# Minibinder design against a SnoaL-like domain protein

The target was a SnoaL-like domain protein from Gimesia aquarii, and the sequence used may represent a single domain of it. The site lay mostly on its β-strands, with a few loop residues alongside, and mixed hydrophobic side chains with histidines and charged groups.

Target sequence: MTHQLNEMLDTLSKIDISNLDACKECFSPDLIWHYENAELPEQRGEVHGVEGLNLFFQRVLNTQNYSLNVEVIHAHPVGDELLLMHTRNRTSWCRREVEFDVALIWRFEGSRVVEVWDVPAVTSGMRILSDNSSEKSHTNTLGTNASKHCK

Starting binder, 69 residues: MSEKEKEEAKKLLEEVQEEAKKAKNIHQAAYLYVKAELILEKYPDAVNVTIKFEYKEGRLSLYIIIIER

Predicted starting complex, target first:
Amino acid sequence: MTHQLNEMLDTLSKIDISNLDACKECFSPDLIWHYENAELPEQRGEVHGVEGLNLFFQRVLNTQNYSLNVEVIHAHPVGDELLLMHTRNRTSWCRREVEFDVALIWRFEGSRVVEVWDVPAVTSGMRILSDNSSEKSHTNTLGTNASKHCK
Amino acid sequence: MSEKEKEEAKKLLEEVQEEAKKAKNIHQAAYLYVKAELILEKYPDAVNVTIKFEYKEGRLSLYIIIIER
Repeated sequence: MTHQLNEMLDTLSKIDISNLDACKECFSPDLIWHYENAELPEQRGEVHGVEGLNLFFQRVLNTQNYSLNVEVIHAHPVGDELLLMHTRNRTSWCRREVEFDVALIWRFEGSRVVEVWDVPAVTSGMRILSDNSSEKSHTNTLGTNASKHCK
Repeated sequence: MSEKEKEEAKKLLEEVQEEAKKAKNIHQAAYLYVKAELILEKYPDAVNVTIKFEYKEGRLSLYIIIIER
């Protein structure tokens, strides 16, 4: 086990996505966080710096009623700079419990995260674990103004 | 595990392997890795594979090696 890998794992153990301001030292000031959707390429973006990333995750977690649970399935060091990670996320969204898989690539310089690719596999891996939002019978009244908001 | 399920798993993994040869950027490789893992989870004893990675000059390459018995 290389010294670099031990530093990677130590850094990741300190990261709390619900409070990134408390773990700023885990990140480069030049941090870039990419979120990519390989199946919907138009839904991609970048967040620069830990302050911006904290605001981004606060918004995301708020829409999920802070129910996000992340389980690491596999983590693979690749070369001296990368940690490739497969996670399984569970969250509450629109009165549904959903589960989906994510590919994450963490790039390090020393003990600091400098770049991340956050690649959800939602179309091919999303599972509905419970659904309290469904109607008990089919009706044509389902199409209300409540469109794509939580129902 | 039926022979039908073994053939389906092999076909799906070979498709991922072909896509991996064409992947040009790091997020495509990461996505294909998880896709392969999901196939293996769906068909847990159907095929025996090794998944290997190479990171060189800013490129991540993914290799899926189907192991014969």

All structures and binding outcomes here came from computation, not from measurement. The binder faced the target with helix 2 and strands 1 and 2. Each round mutated the parent, meaning the best binder so far, and was judged against it.

## Helix 2 and the neighbouring strands

Round 1 combined Leu38→Phe in helix 2 with Leu60→Trp in strand 2. The leucines had rested against target Asp101 and Val78, respectively. Predicted affinity fell, and the parent was kept. Phe38 lay against target Thr123 instead, Trp60 found no stable partner, and binder Tyr31 lost its hydrogen bond to target Glu39. Either ring may have been too bulky for the space a leucine had filled.

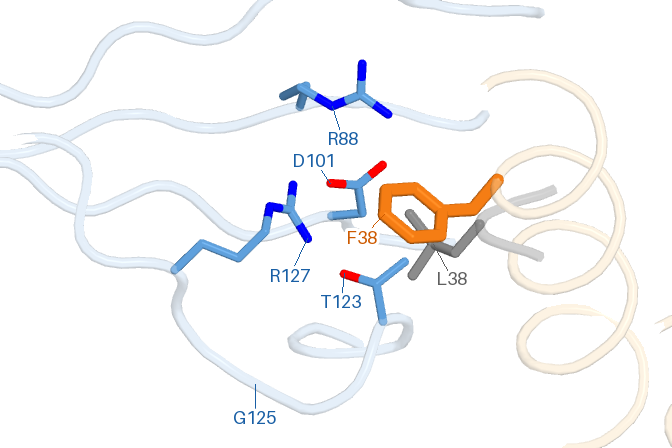
Leu38→Phe, with the old side chain in gray, the new one in orange, and target Arg88, Asp101, Thr123, Gly125 and Arg127 in blue. Here and below, any dashes link polar atoms that lie close in one sampled model; some don't hold up in repeat predictions, and the text doesn't count them.

In round 2, Phe53→Tyr added a hydroxyl to a strand 1 ring that sat on target His76, Val78 and Leu84. The mutant came out behind in the prediction. Tyr53 kept Val78 and Leu84 but lost His76, suggesting that the longer, more polar side chain fitted this largely hydrophobic patch poorly.

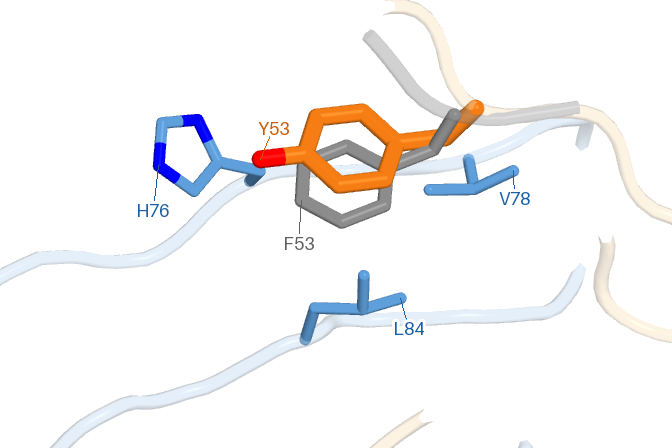
Phe53→Tyr beside target His76, Val78 and Leu84.

Round 3 made Ile26→Val and Glu41→Ser at opposite ends of helix 2. Ile26 had packed against target Ile105 and Trp117, while Glu41 had formed a salt bridge with target Arg88. The modelled interface deteriorated severely, and the binder could no longer be placed reliably. Trimming a hydrophobic contact while removing a charge pair may have loosened both ends of the helix, though neither mutation was tested alone.

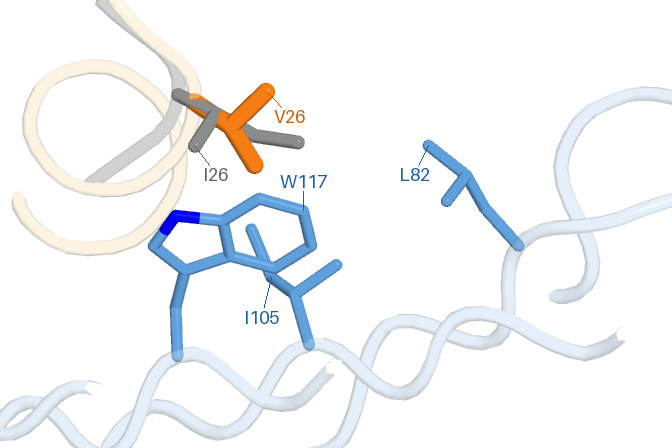
Ile26→Val with target Leu82, Ile105 and Trp117.

Round 4 paired Lys11→Arg with Phe53→Leu. Lys11, in helix 1, had no lasting contact with the target, whereas Phe53 covered target His76, Val78 and Leu84. This design was expected to be a stronger binder and became the parent. Arg11 stayed off the interface, and Leu53 kept the ring's partners. Elsewhere, binder His27 reached target Val119, and binder Glu37 gained a hydrogen bond to target His86. The smaller leucine may have let the helix settle better, but a contribution from Arg11 could not be excluded.

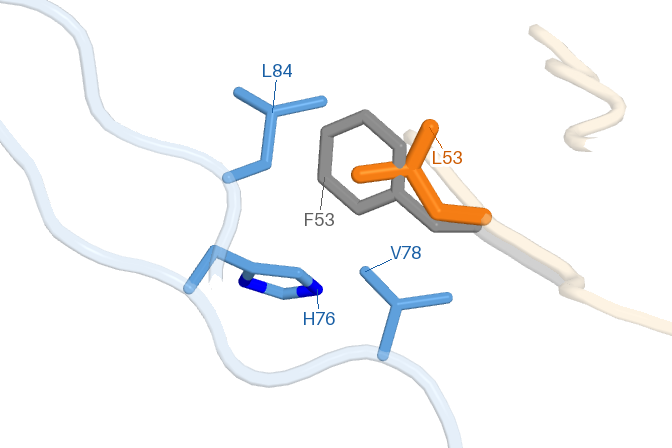
Phe53→Leu against target His76, Val78 and Leu84.

## The target's histidines and the Val78 patch

Round 5 tested Glu37→Asp alone. The glutamate, in helix 2, had leaned on target His74 and hydrogen-bonded to target His86. Predicted affinity rose, and the mutation was carried forward. Asp37 hydrogen-bonded to both histidines and also packed against His86. With the charge unchanged, the likely explanation was geometry: a side chain shorter by one methylene held its carboxylate where both imidazole rings could reach it.

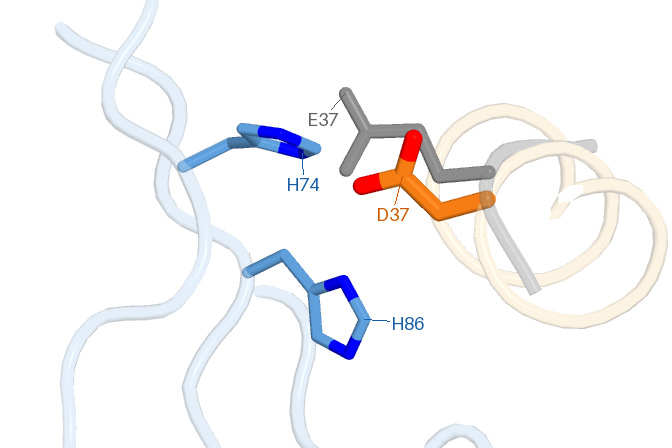
Glu37→Asp with target His74 and His86.

Round 6 introduced Tyr55→Ile in strand 1, where the tyrosine had spanned target Val78, Glu81 and Leu82. The design came out far behind in the prediction and was dropped. Ile55 held only Leu82, and binder Leu60 also lost its contact with target Val78. Hydrophobicity alone seemed insufficient here, as a short, branched side chain lacked the reach and flat surface of the ring.

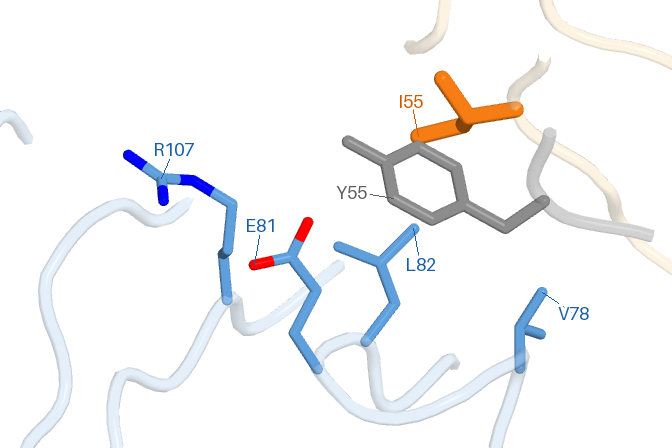
Tyr55→Ile near target Val78, Glu81, Leu82 and Arg107.

Asp37→His and Tyr55→Leu came together in round 7. Asp37 had bridged target His74 and His86, and Tyr55 had lain across target Val78, Glu81 and Leu82. Predicted affinity fell steeply, so the parent stood. His37 made no persistent contact, and Leu55 only grazed Val78. Loss of the carboxylate's hydrogen bonds probably added to the cost of another aliphatic replacement at position 55.

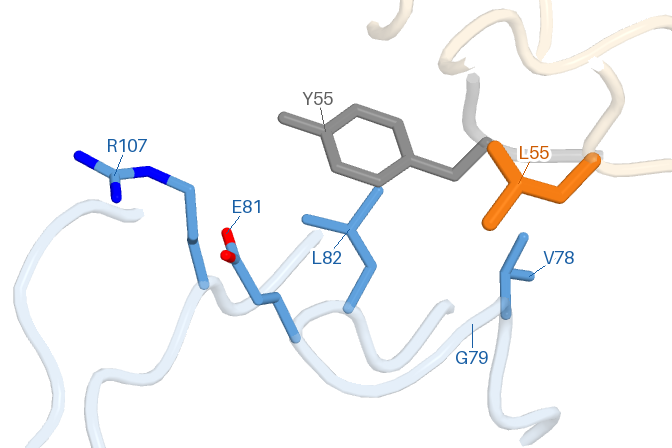
Tyr55→Leu near target Val78, Gly79, Glu81, Leu82 and Arg107.

Round 8 brought Tyr33→Ser in helix 2 and Ile51→Val in strand 1. Tyr33 had packed against target Leu84, and Ile51 had just brushed target His76. The result was expected to be a much weaker binder and was set aside. Ser33 scarcely reached Leu84, Val51 had no stable contact, and binder Leu53 lost target His76. Shrinking both residues probably left this region underpacked.

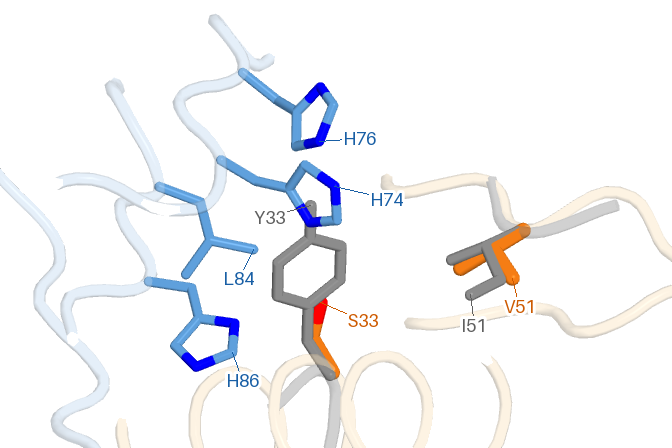
Tyr33→Ser and Ile51→Val with target His74, His76, Leu84 and His86.

## Helix 2 against the target's sheet and loops

Round 9 changed helix 2 through Gln28→Glu and Ala30→Gly. Gln28 had no regular partner on the target, while the methyl group of Ala30 sat on target Ile105. The modelled interface improved, and both mutations entered the parent. Glu28 remained out of contact, and Gly30 only skimmed target Leu84, Ala103 and Ile105. These contacts did not explain the gain. Glycine usually destabilizes a helix, but here it may have eased a tight fit against the sheet, or the added charge may have helped indirectly.

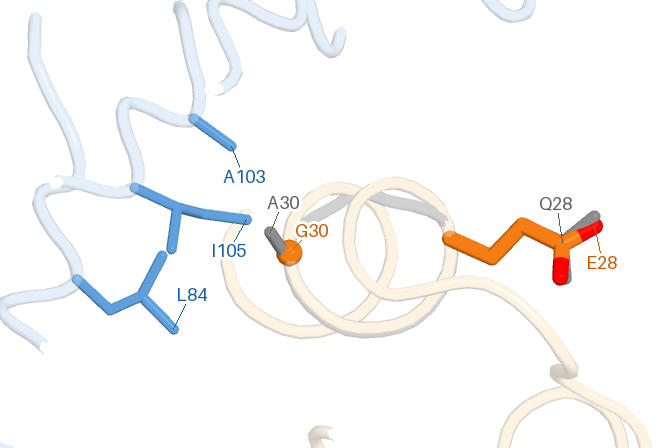
Ala30→Gly and Gln28→Glu with target Leu84, Ala103 and Ile105.

Round 10 tried His27→Glu with Tyr31→Trp. His27 had touched target Glu36, and Tyr31 had rested on the target's loop residues Ala38 and Ala121. Predicted affinity hardly moved, and the parent was retained. Glu27 packed against target Glu36, Trp117 and Val119, which put two negative charges close together. Trp31 kept Ala121 and exchanged Ala38 for target Val102. Added packing and charge repulsion may have cancelled out.

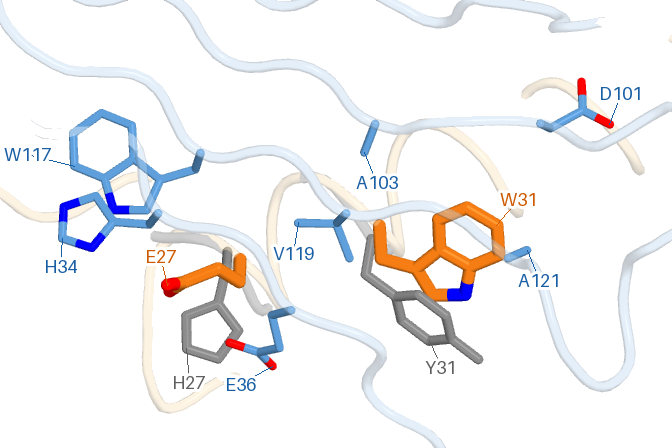
Tyr31→Trp and His27→Glu with target His34, Glu36, Asp101, Ala103, Trp117, Val119 and Ala121.

In round 11 the mutations were Val34→Tyr and Glu41→Lys. Val34 had sat among target His86, Ala103 and Ala121, and Glu41 had paired with target Arg88. The design came out behind in the prediction. Tyr34 kept its neighbours and added a hydrogen bond to target Asp101, but binder Asp37 and Leu38 both lost His86. Lys41 made no salt bridge and only brushed target Ile73 and His74. Crowding by the ring, the charge reversal, or both probably outweighed the new bond.

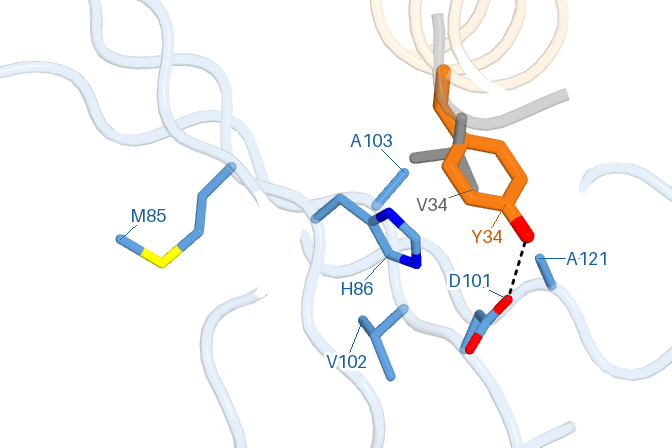
Val34→Tyr among target Met85, His86, Asp101, Val102, Ala103 and Ala121.

Round 12 joined Tyr31→Met to Leu38→Asp. Tyr31 had contacted target Ala38 and Ala121, and Leu38 had contacted target His86 and Asp101. The modelled interface deteriorated sharply, and neither mutation was kept. Met31 made only glancing contact with target Ala38, Ala103 and Val119. Asp38 formed a salt bridge with target Arg88 but sat near the negatively charged Asp101. The bridge apparently could not make up for that repulsion and the lost packing.

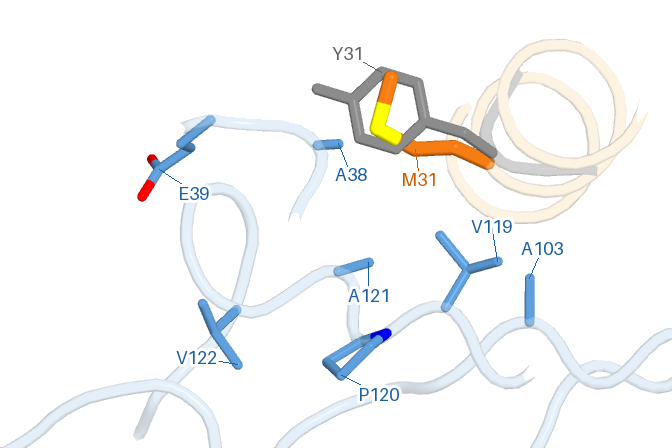
Tyr31→Met near target Ala38, Glu39, Ala103, Val119, Pro120, Ala121 and Val122.

Round 13 made Gly30→Trp and Leu60→Asp. Gly30 had lain just within reach of target Leu84, Ala103 and Ile105, while Leu60 had packed against target Val78. Predicted affinity fell a long way, and the parent stayed. No reliable arrangement of the complex emerged, so new contacts could not be read. Plausibly the indole had no room between helix and sheet, and a carboxylate was a poor partner for valine.

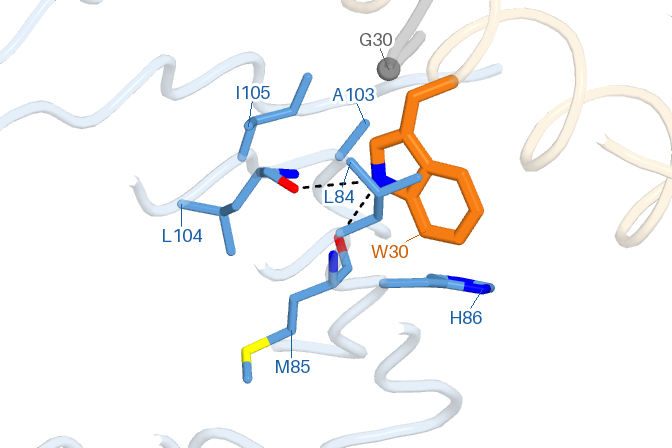
Gly30→Trp with target Leu84, Met85, His86, Ala103, Leu104 and Ile105.

Round 14 combined Tyr31→Phe with Glu54→Tyr. Tyr31 had rested on target Ala38 and Ala121, and Glu54, in strand 1, had only grazed target Val78. The design came out about level in the prediction and was not adopted. Phe31 packed against target Ala38, Glu39, Val119 and Ala121, while Tyr54 stayed as marginal as the glutamate. This suggested that the hydroxyl at position 31 was dispensable as long as a ring remained.

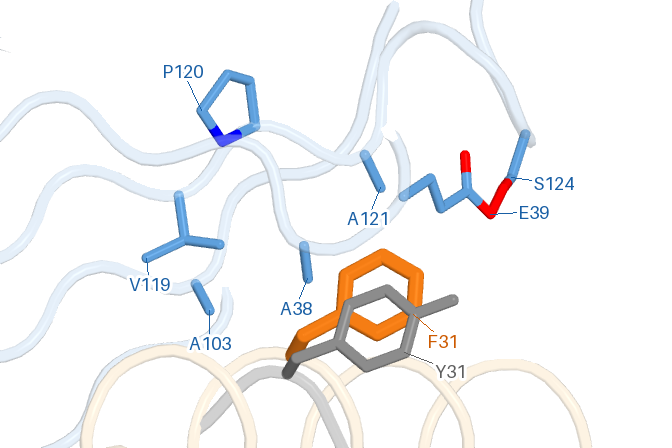
Tyr31→Phe near target Ala38, Glu39, Ala103, Val119, Pro120, Ala121 and Ser124.

## The Trp117 and Asp101 sides of the target site

Ile26→Thr and Leu53→Ile made up round 15. Ile26 had packed against target Leu82, Ile105 and Trp117, and Leu53 against target His76, Val78 and Leu84. The mutant was expected to be a weaker binder and was discarded. Thr26 lost Leu82, whereas Ile53 kept all the leucine's partners. The smaller, polar threonine was the likelier cause, although the different branching at position 53 might also have mattered.

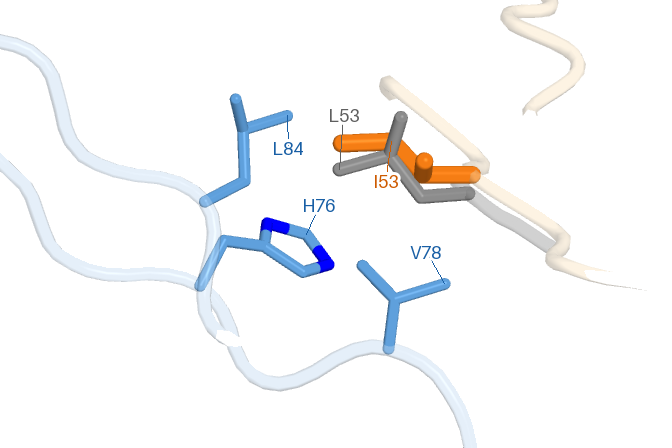
Leu53→Ile against target His76, Val78 and Leu84.

Round 16 tested Leu38→Val alone, at a position that had touched target His86 and Asp101. Predicted affinity was essentially unchanged, and the parent kept its leucine. Val38 made only light contact with target His86, Arg88, Asp101 and Thr123, so close packing here appeared to contribute little.

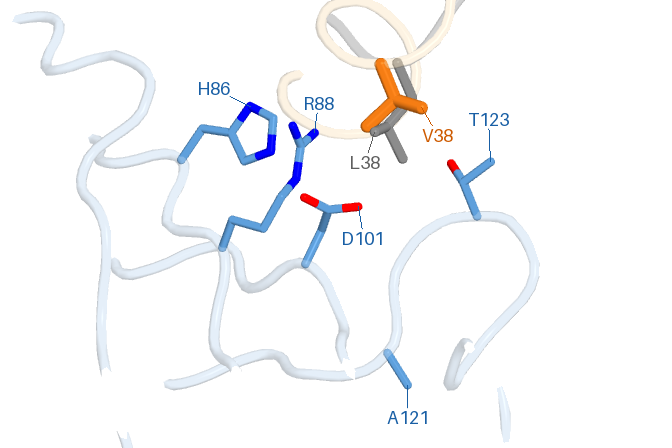
Leu38→Val with target His86, Arg88, Asp101, Ala121 and Thr123.

Round 17 introduced Ile26→Tyr and Glu54→His. Ile26 had sat on target Leu82, Ile105 and Trp117, with Glu54 at the fringe of target Val78. The prediction put this design far behind the parent. Both new residues kept their predecessors' partners, but binder Tyr31 left target Ala38 and Ala121 for target Val122, which binder Val34 now touched too. The larger ring at position 26 may have shifted the helix.

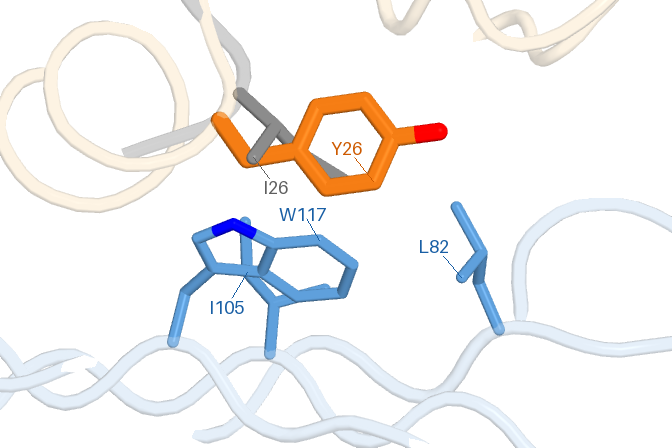
Ile26→Tyr with target Leu82, Ile105 and Trp117.

Round 18 paired Leu38→Phe with Ile51→Gly. Leu38 had leaned on target His86 and Asp101, and Ile51 had lightly contacted target His76. The modelled interface deteriorated greatly, leaving the parent in place. Phe38 kept Asp101 but traded His86 for target Thr123, and Gly51 had no lasting contact. As in round 1, binder Tyr31 moved from target Ala121 to Val122, hinting that Phe38 displaced the helix. Glycine may also have destabilized strand 1.

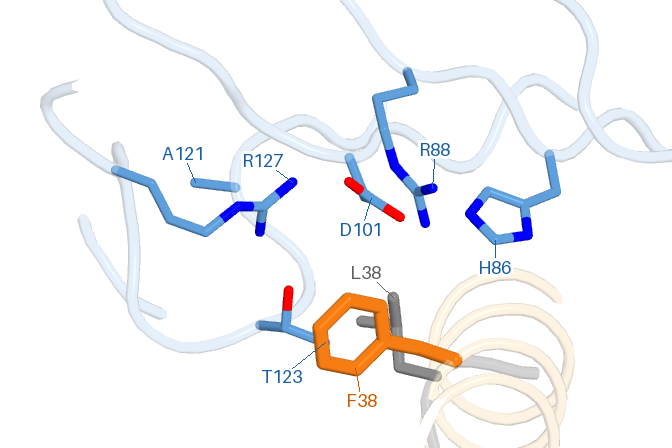
Leu38→Phe with target His86, Arg88, Asp101, Ala121, Thr123 and Arg127.

## The whole interface

The best design was the one from round 9, carrying Lys11→Arg, Gln28→Glu, Ala30→Gly, Glu37→Asp and Phe53→Leu. It was expected to be a far stronger binder than the starting design, and its interface was predicted with confidence.

Final binder: MSEKEKEEAKRLLEEVQEEAKKAKNIHEAGYLYVKADLILEKYPDAVNVTIKLEYKEGRLSLYIIIIER

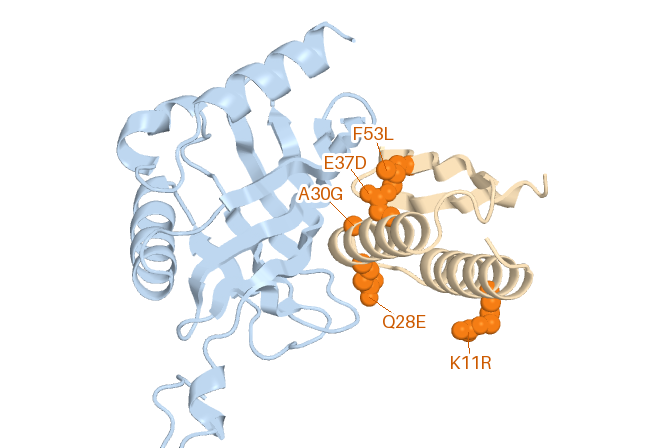
The final complex, with the target in pale blue, the binder in pale orange and side chains that differ from the start as orange spheres.

On binder helix 2, the predictions favored a mid-sized hydrophobic Ile26 against target Leu82, Ile105 and Trp117, minimal bulk at position 30, and an aromatic ring at 31 against the target's loops. The best design also retained Tyr33 over target His76 and Leu84, and a compact Val34 by target Ala103. The clearest polar preference was for Asp37 between target His74 and His86, the only gain traced to a single mutation. Binder Glu41 supplied the salt bridge to target Arg88, and position 38 accepted leucine or valine.

On the binder's strands, the predictions favored Leu53, Tyr55 and Leu60 gathered around target Val78. Single mutations argued against tyrosine at 53 and, strongly, against isoleucine at 55. With less certainty, paired mutations argued against large rings at 26, 30, 34, 38 or 60, smaller side chains at 26, 33 or 51, aspartate at 38 or 60, and loss of the acid at 37 or 41.